The target is a DUF72 domain-containing protein from unclassified Nitrospira.

Target sequence: MSSAEFCSRLDTFFGQLPKGFRYAVEIRNAGLLGPDYHKVLESHGVAHVYNHWSYMPSLRDQHQRMEERFTAPFTVLRLLTPLKMSYEAAKKRAEPYTKMVEELPEMRRETVDLVKKAVRENRQAYVLVNNRSEGNAHLTIRALWNAMQVAET

Starting binder: EEEEDEFDIELTLIVIYDADDDDDDDEGSIIILFITLDSRTGEITVEAERYRFPRDDDDDDDDDEEALRELLKLIRRLLRAIFGDDDD

Backbone model:
Amino acid sequence: MSSAEFCSRLDTFFGQLPKGFRYAVEIRNAGLLGPDYHKVLESHGVAHVYNHWSYMPSLRDQHQRMEERFTAPFTVLRLLTPLKMSYEAAKKRAEPYTKMVEELPEMRRETVDLVKKAVRENRQAYVLVNNRSEGNAHLTIRALWNAMQVAET
Amino acid sequence: EEEEDEFDIELTLIVIYDADDDDDDDEGSIIILFITLDSRTGEITVEAERYRFPRDDDDDDDDDEEALRELLKLIRRLLRAIFGDDDD
Repeated sequence: MSSAEFCSRLDTFFGQLPKGFRYAVEIRNAGLLGPDYHKVLESHGVAHVYNHWSYMPSLRDQHQRMEERFTAPFTVLRLLTPLKMSYEAAKKRAEPYTKMVEELPEMRRETVDLVKKAVRENRQAYVLVNNRSEGNAHLTIRALWNAMQVAET
Repeated sequence: EEEEDEFDIELTLIVIYDADDDDDDDEGSIIILFITLDSRTGEITVEAERYRFPRDDDDDDDDDEEALRELLKLIRRLLRAIFGDDDD
């Protein structure tokens, strides 16, 4: 399936979805990220999911490829695995998910940057953290929450 | 030489439902559906995460689940019709 055909089918699909729900799309093909894909999502108010995943570009690079603009009144981030690491390697490294195995400071910083940008624009941000990213999702969520506290007095 | 225009797609649709809008007195819940289509096999998988503020004495969510089940049926049908290239 070509990139143009994918965008056309996606446009048709979104046009048939019922209203009353919030929709976001995650892809794992970096080559789809771009102006045409952004336009399809934006025209339907569908969010691009910023996935921190194996062979996807960084969260910042994804935002750059997506016109540095959110496509919906909200955004979604999925923090799944370290970059350049297969799913199986990430799983083996992180199991049994009881402790922080490795902090990923660039993932954290880029997440905070995107969330702060969304909040400044009055958009909601859903940050979904998987245990395979840093070893324990709960600890990552707390670290991100602490990093996102407003410093302005 | 490889053609970059043709690829297998793993597409995940995320549906976020904020049940607070539907209930007057209940604490809200957020339901997130992950609906993944593998374009190579045509397989559709579904995962659901529910984030709710439960009360011990009252656990009635039948209406929400029925609405979401109907939504899932529609989404599965649309994904197959639009992205499922079944020429059998």

All structures and binding effects here are computed, and would need experiments to confirm them.

## Mutant 1

Problem: The binder changes Y to N at position 17, L to H at 78 and F to Y at 83. The old residues touch target F21, F13/Q16 and F6/R9/L10/F13, respectively. Do more polar side chains suit these sites?

Solution: They are expected to hurt, so the starting binder stays. No reliable binding arrangement emerges, perhaps because polar groups are costly to bury against this largely hydrophobic surface.

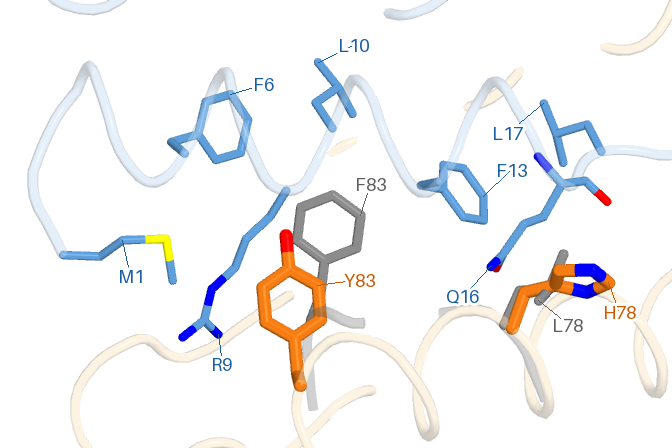
Binder edits F to Y at position 83 and L to H at 78 (old side chains gray, new orange), near target F6, F13 and Q16 (blue). Here and below, any dashes link polar atoms that lie close in one sampled model; only those that persist from model to model count as bonds in the text.

## Mutant 2

Problem: What about E to Q at position 10, L to Y at 11, T to H at 12 and I to L at 75? Binder E10 salt-bridges target R28, binder T12 pairs backbones with target E26, and the other two only graze the target.

Solution: This mutant is inferior by the score. Its placement is uncertain, and no single edit can be blamed.

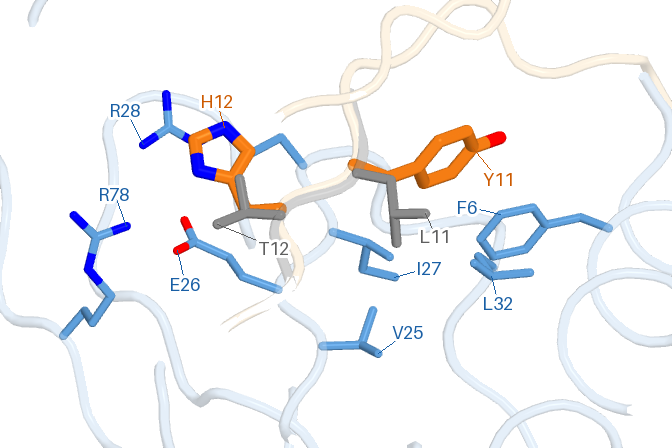
T to H at position 12 and L to Y at 11, near target V25, E26 and I27.

## Mutant 3

Problem: Next come E to P at position 2, F to K at 7 and T to V at 12. Only binder T12 has a firm contact, its backbone hydrogen bond to target E26. What happens?

Solution: The edits are expected to help and are kept. Binder V12 retains that bond and also packs against target E26, while binder E10 trades its salt bridge for backbone bonds to target R28 and N29. Valine's preference for strands may contribute.

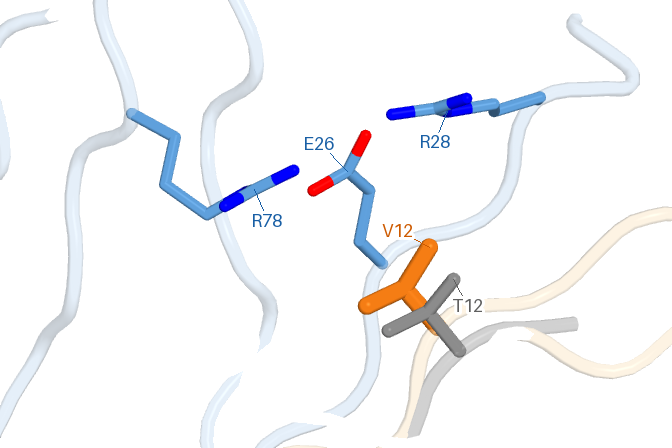
T to V at position 12, near target E26, R28 and R78.

## Mutant 4

Problem: How do E to L at position 6 and I to R at 14 fare? Binder E6 has no lasting contact, while binder I14 meets target A24 through both backbone and side chain.

Solution: By the score, they are inferior to the best design so far. The binder shifts, and its R14 merely brushes target Y126. Arginine probably suits the nonpolar site poorly.

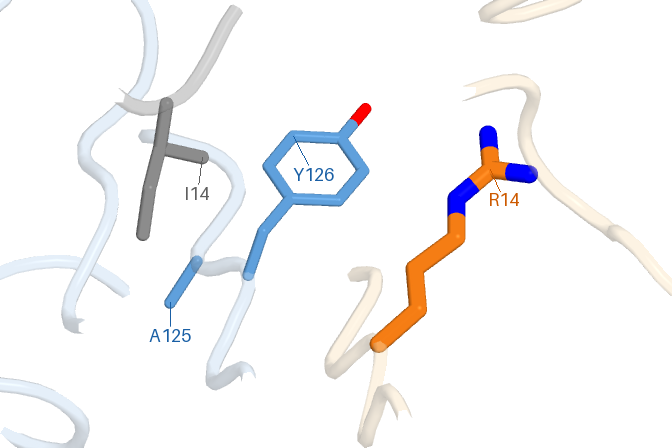
I to R at position 14, near target A125 and Y126, with the old binder overlaid on the new pose.

## Mutant 5

Problem: Consider D to E at position 18 and I to E at 32. Binder D18 has no steady partner, and binder I32 grazes target R78. Does glutamate fit?

Solution: The mutant is superior by the score and carries forward. Binder E18 hydrogen-bonds to target Y126, and binder E32 salt-bridges target R78. Longer reach and complementary charge are both plausible reasons.

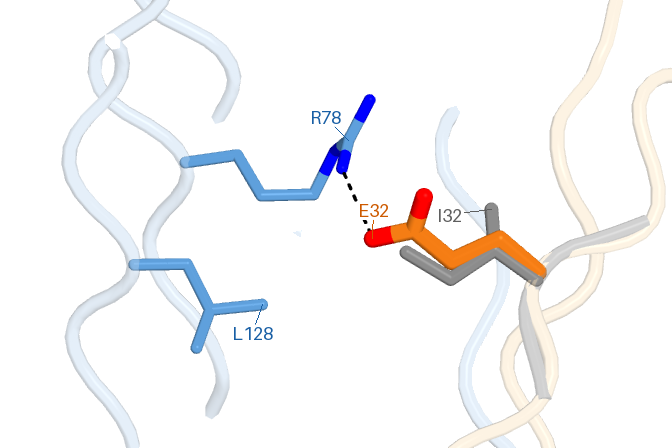
I to E at position 32, near target R78 and L128.

## Mutant 6

Problem: What follows from K to R at position 7, E to R at 10, F to L at 34 and F to N at 83? Binder E10 contacts target R28 and N29, binder F83 nestles among target F6, L10 and F13, and the others touch lightly.

Solution: This set is expected to hurt greatly. The binder cannot be placed confidently, possibly reflecting lost aromatic packing or repulsion from target R28.

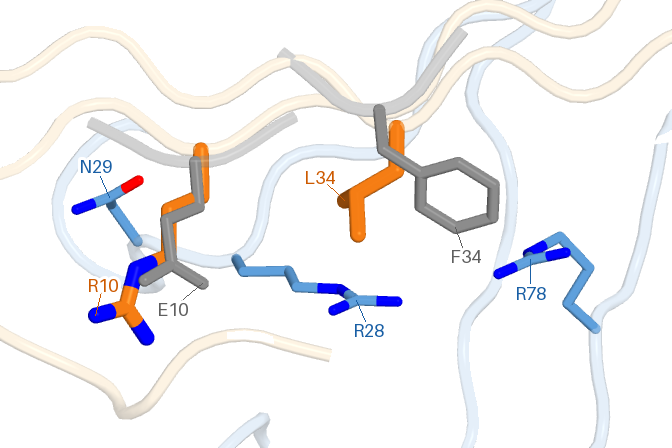
E to R at position 10 and F to L at 34, near target R28, N29 and R78.

## Mutant 7

Problem: Take I to T at position 14, E to Q at 32 and L to F at 79. The old residues meet target A24/V49, R78 and F13, respectively. Are these swaps tolerated?

Solution: The result is far inferior by the score. Binder T14 loses target V49, and binder Q32 touches target R78 without a salt bridge, while binder F79 keeps target F13. Either loss could matter.

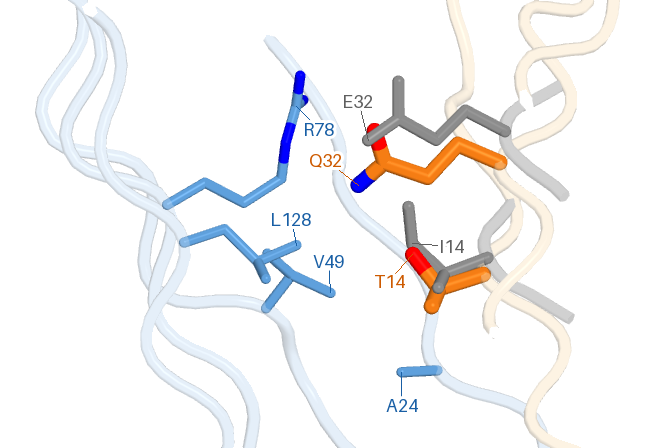
I to T at position 14 and E to Q at 32, near target A24, V49 and R78.

## Mutant 8

Problem: The edits are D to A at position 22, D to N at 23, T to I at 36 and E to R at 66. None of the old residues steadily contacts the target. Does it matter?

Solution: The score is essentially unchanged, and the edits are dropped. The new residues also stay off the interface, which likely explains the tie.

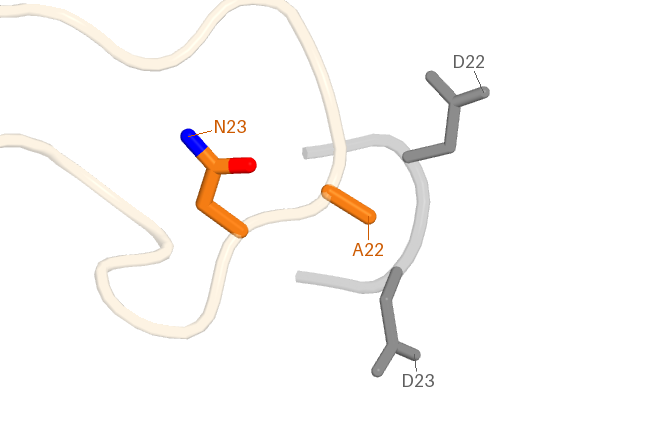
D to A at position 22 and D to N at 23, with the old binder overlaid on the new pose and no target residue nearby.

## Mutant 9

Problem: Binder I9 rests against target M1 and F6, and binder E10 against target R28. What do I to E at position 9 and E to R at 10 do?

Solution: They are expected to hurt badly, leaving no dependable pose. Charge on a hydrophobic patch and arginine beside arginine are both plausible penalties.

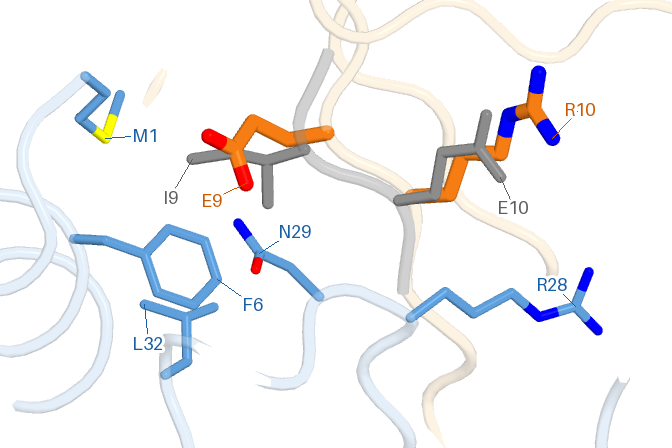
I to E at position 9 and E to R at 10, near target M1, F6 and R28.

## Mutant 10

Problem: How about E to N at position 10, I to R at 75 and I to A at 82? The old residues respectively contact target R28/N29, skim target F13/L17 and cover target R9/T12/F13.

Solution: By the score, this is much inferior. No convincing complex is predicted, perhaps because added charge and a shortened side chain both spoil packing around target F13.

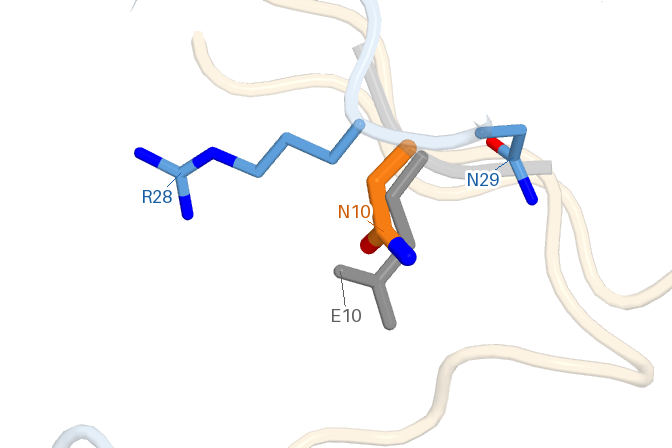
E to N at position 10, near target R28 and N29.

## Mutant 11

Problem: Now come L to I at position 13, I to V at 75 and L to F at 79. All three old residues lie by target F13, and the first also touches target Y23. Are hydrophobic residues interchangeable here?

Solution: These swaps are expected to hurt. Binder I13 contacts target V25 instead, and backbone bonds to target R28 and N29 disappear, suggesting that side-chain shape matters too.

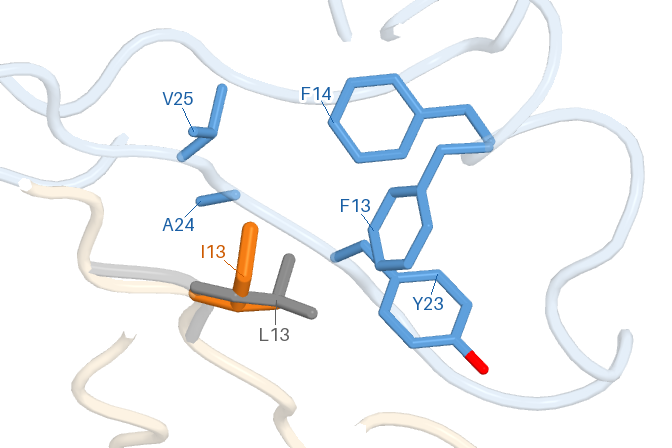
L to I at position 13, near target F13, Y23 and V25.

## Mutant 12

Problem: Binder L13 touches target F13 and Y23, and binder I14 touches target A24 and V49. What about L to I at position 13 with I to K at 14?

Solution: The pair is far inferior by the score, with no trustworthy placement. Burying lysine's charge may be costly, though isoleucine could share the blame.

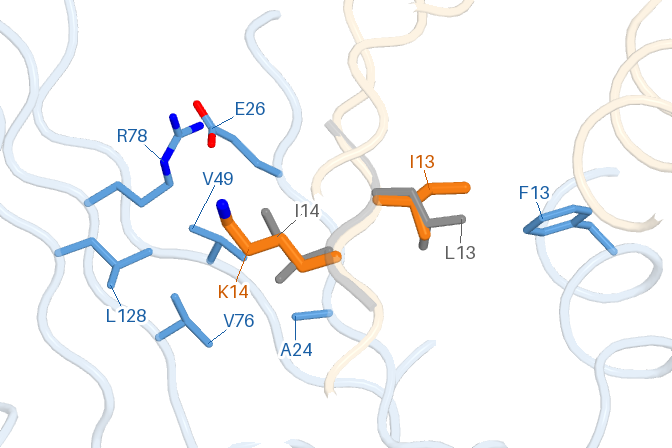
L to I at position 13 and I to K at 14, near target F13, A24 and V49.

## Mutant 13

Problem: Consider V to W at positions 12 and 15, L to M at 71 and L to A at 78. The old residues contact target E26, F21/Y23, P18/F21 and F13/Q16, respectively. What does resizing them do?

Solution: It is expected to hurt severely. The pose becomes uncertain, possibly because the tryptophans crowd the paired strands while alanine leaves a gap.

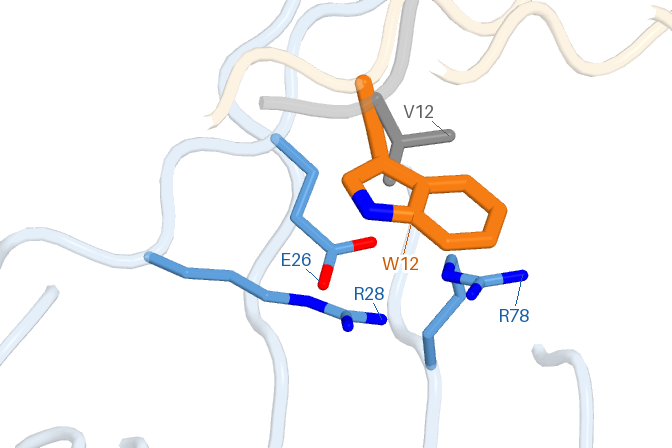
V to W at position 12, near target E26, R28 and R78.

## Mutant 14

Problem: How do L to F at position 11, V to I at 46 and L to V at 71 fare? Binder L11 touches target F6, V25 and I27, binder L71 touches target P18 and F21, and binder V46 lacks a steady partner.

Solution: Superior by the score, this becomes the best design so far. Binder F11 keeps the same neighbors and may fill the space between them better. Binder V71 retains only target F21, but binder I75 picks up target P18.

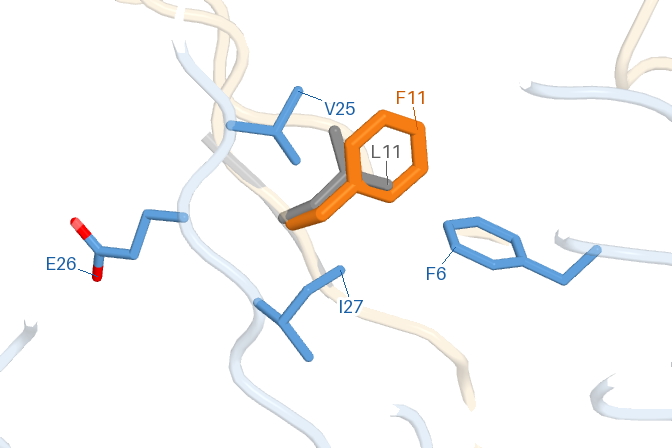
L to F at position 11, near target F6, V25 and I27.

## Mutant 15

Problem: Next are D to N at position 8, L to Y at 13 and I to W at 14. The old residues meet target N29, F13 and A24, respectively. What is the effect?

Solution: The edits are expected to hurt greatly. No clear binding mode remains, and the larger rings may obstruct strand pairing.

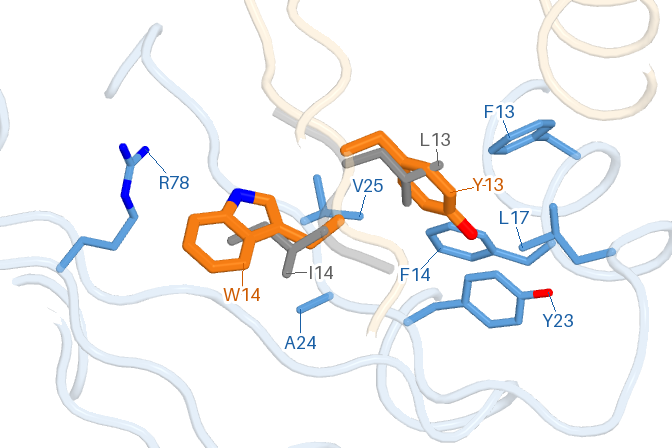
L to Y at position 13 and I to W at 14, near target F13, Y23 and A24.

## Mutant 16

Problem: What about E to S at position 1, L to S at 37, S to K at 39 and V to G at 71? Binder L37 touches target M1, binder V71 touches target F21, and the others lack lasting contacts.

Solution: The combination is expected to help and is kept. Both packing contacts fade, and other contacts rearrange: binder E10 swaps its backbone bond with target R28 for a salt bridge, and binder I16 gains target F74. The contacts do not clearly explain the improvement.

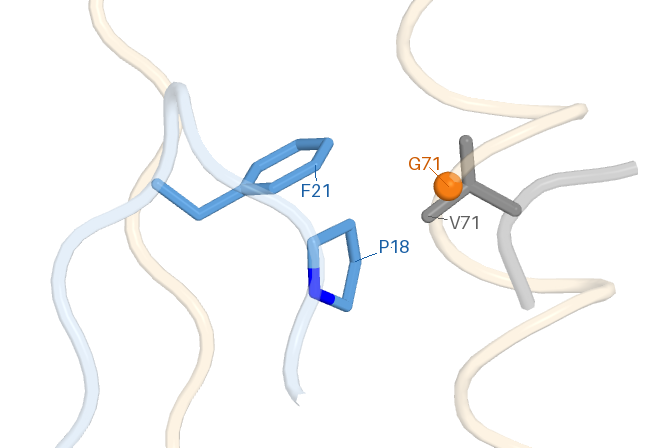
V to G at position 71, near target P18 and F21.

## Mutant 17

Problem: Binder F11 sits against target F6 and I27, and binder F83 against target F6, R9, L10 and F13. What do F to A at position 11 and F to Y at 83 do?

Solution: The mutant is far inferior by the score. Binder A11 only skims target E26, and binder Y83 has no stable contact. Lost bulk and a hard-to-bury hydroxyl may both contribute.

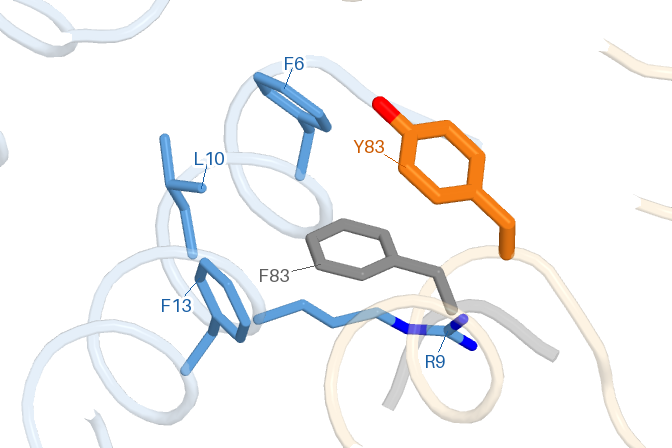
F to Y at position 83, near target F6, R9, L10 and F13.

## What this target wants

Mutant 16 is the overall best, far superior to the start by the score. It also carries the edits of mutants 3, 5 and 14.

Final binder: SPEEDEKDIEFVLIVIYEADDDDDDDEGSIIELFITSDKRTGEITIEAERYRFPRDDDDDDDDDEEALREGLKLIRRLLRAIFGDDDD

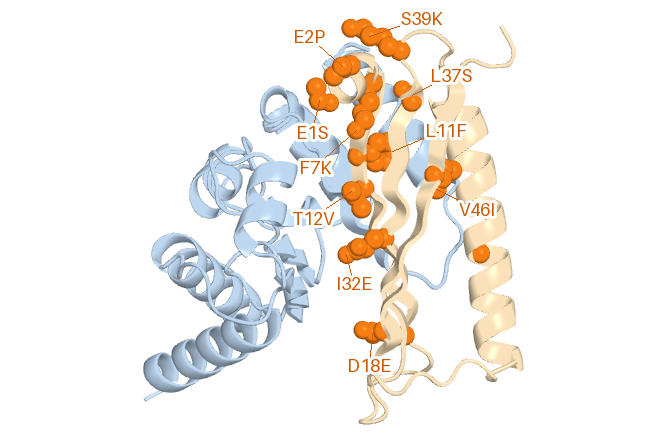
The final complex, with the target pale blue, the binder pale orange and side chains changed from the start as orange spheres.

The predictions favor a binder strand whose V12, I14 and I16 pair backbones with target E26, A24 and R22. Its side chains are best kept hydrophobic, with phenylalanine at 11 and modest aliphatic residues at 9 and 12 through 16. On the binder's helix, nonpolar L78, L79, I82 and F83 cover the patch around target F13. Glutamates at binder positions 10, 18 and 32 complement target R28, Y126 and R78.

The predictions disfavor charge at binder positions 9 and 14, arginine at 10, large rings at 12 through 15 and polar groups at 83. Because every mutant combines edits, these preferences for individual positions remain inferences.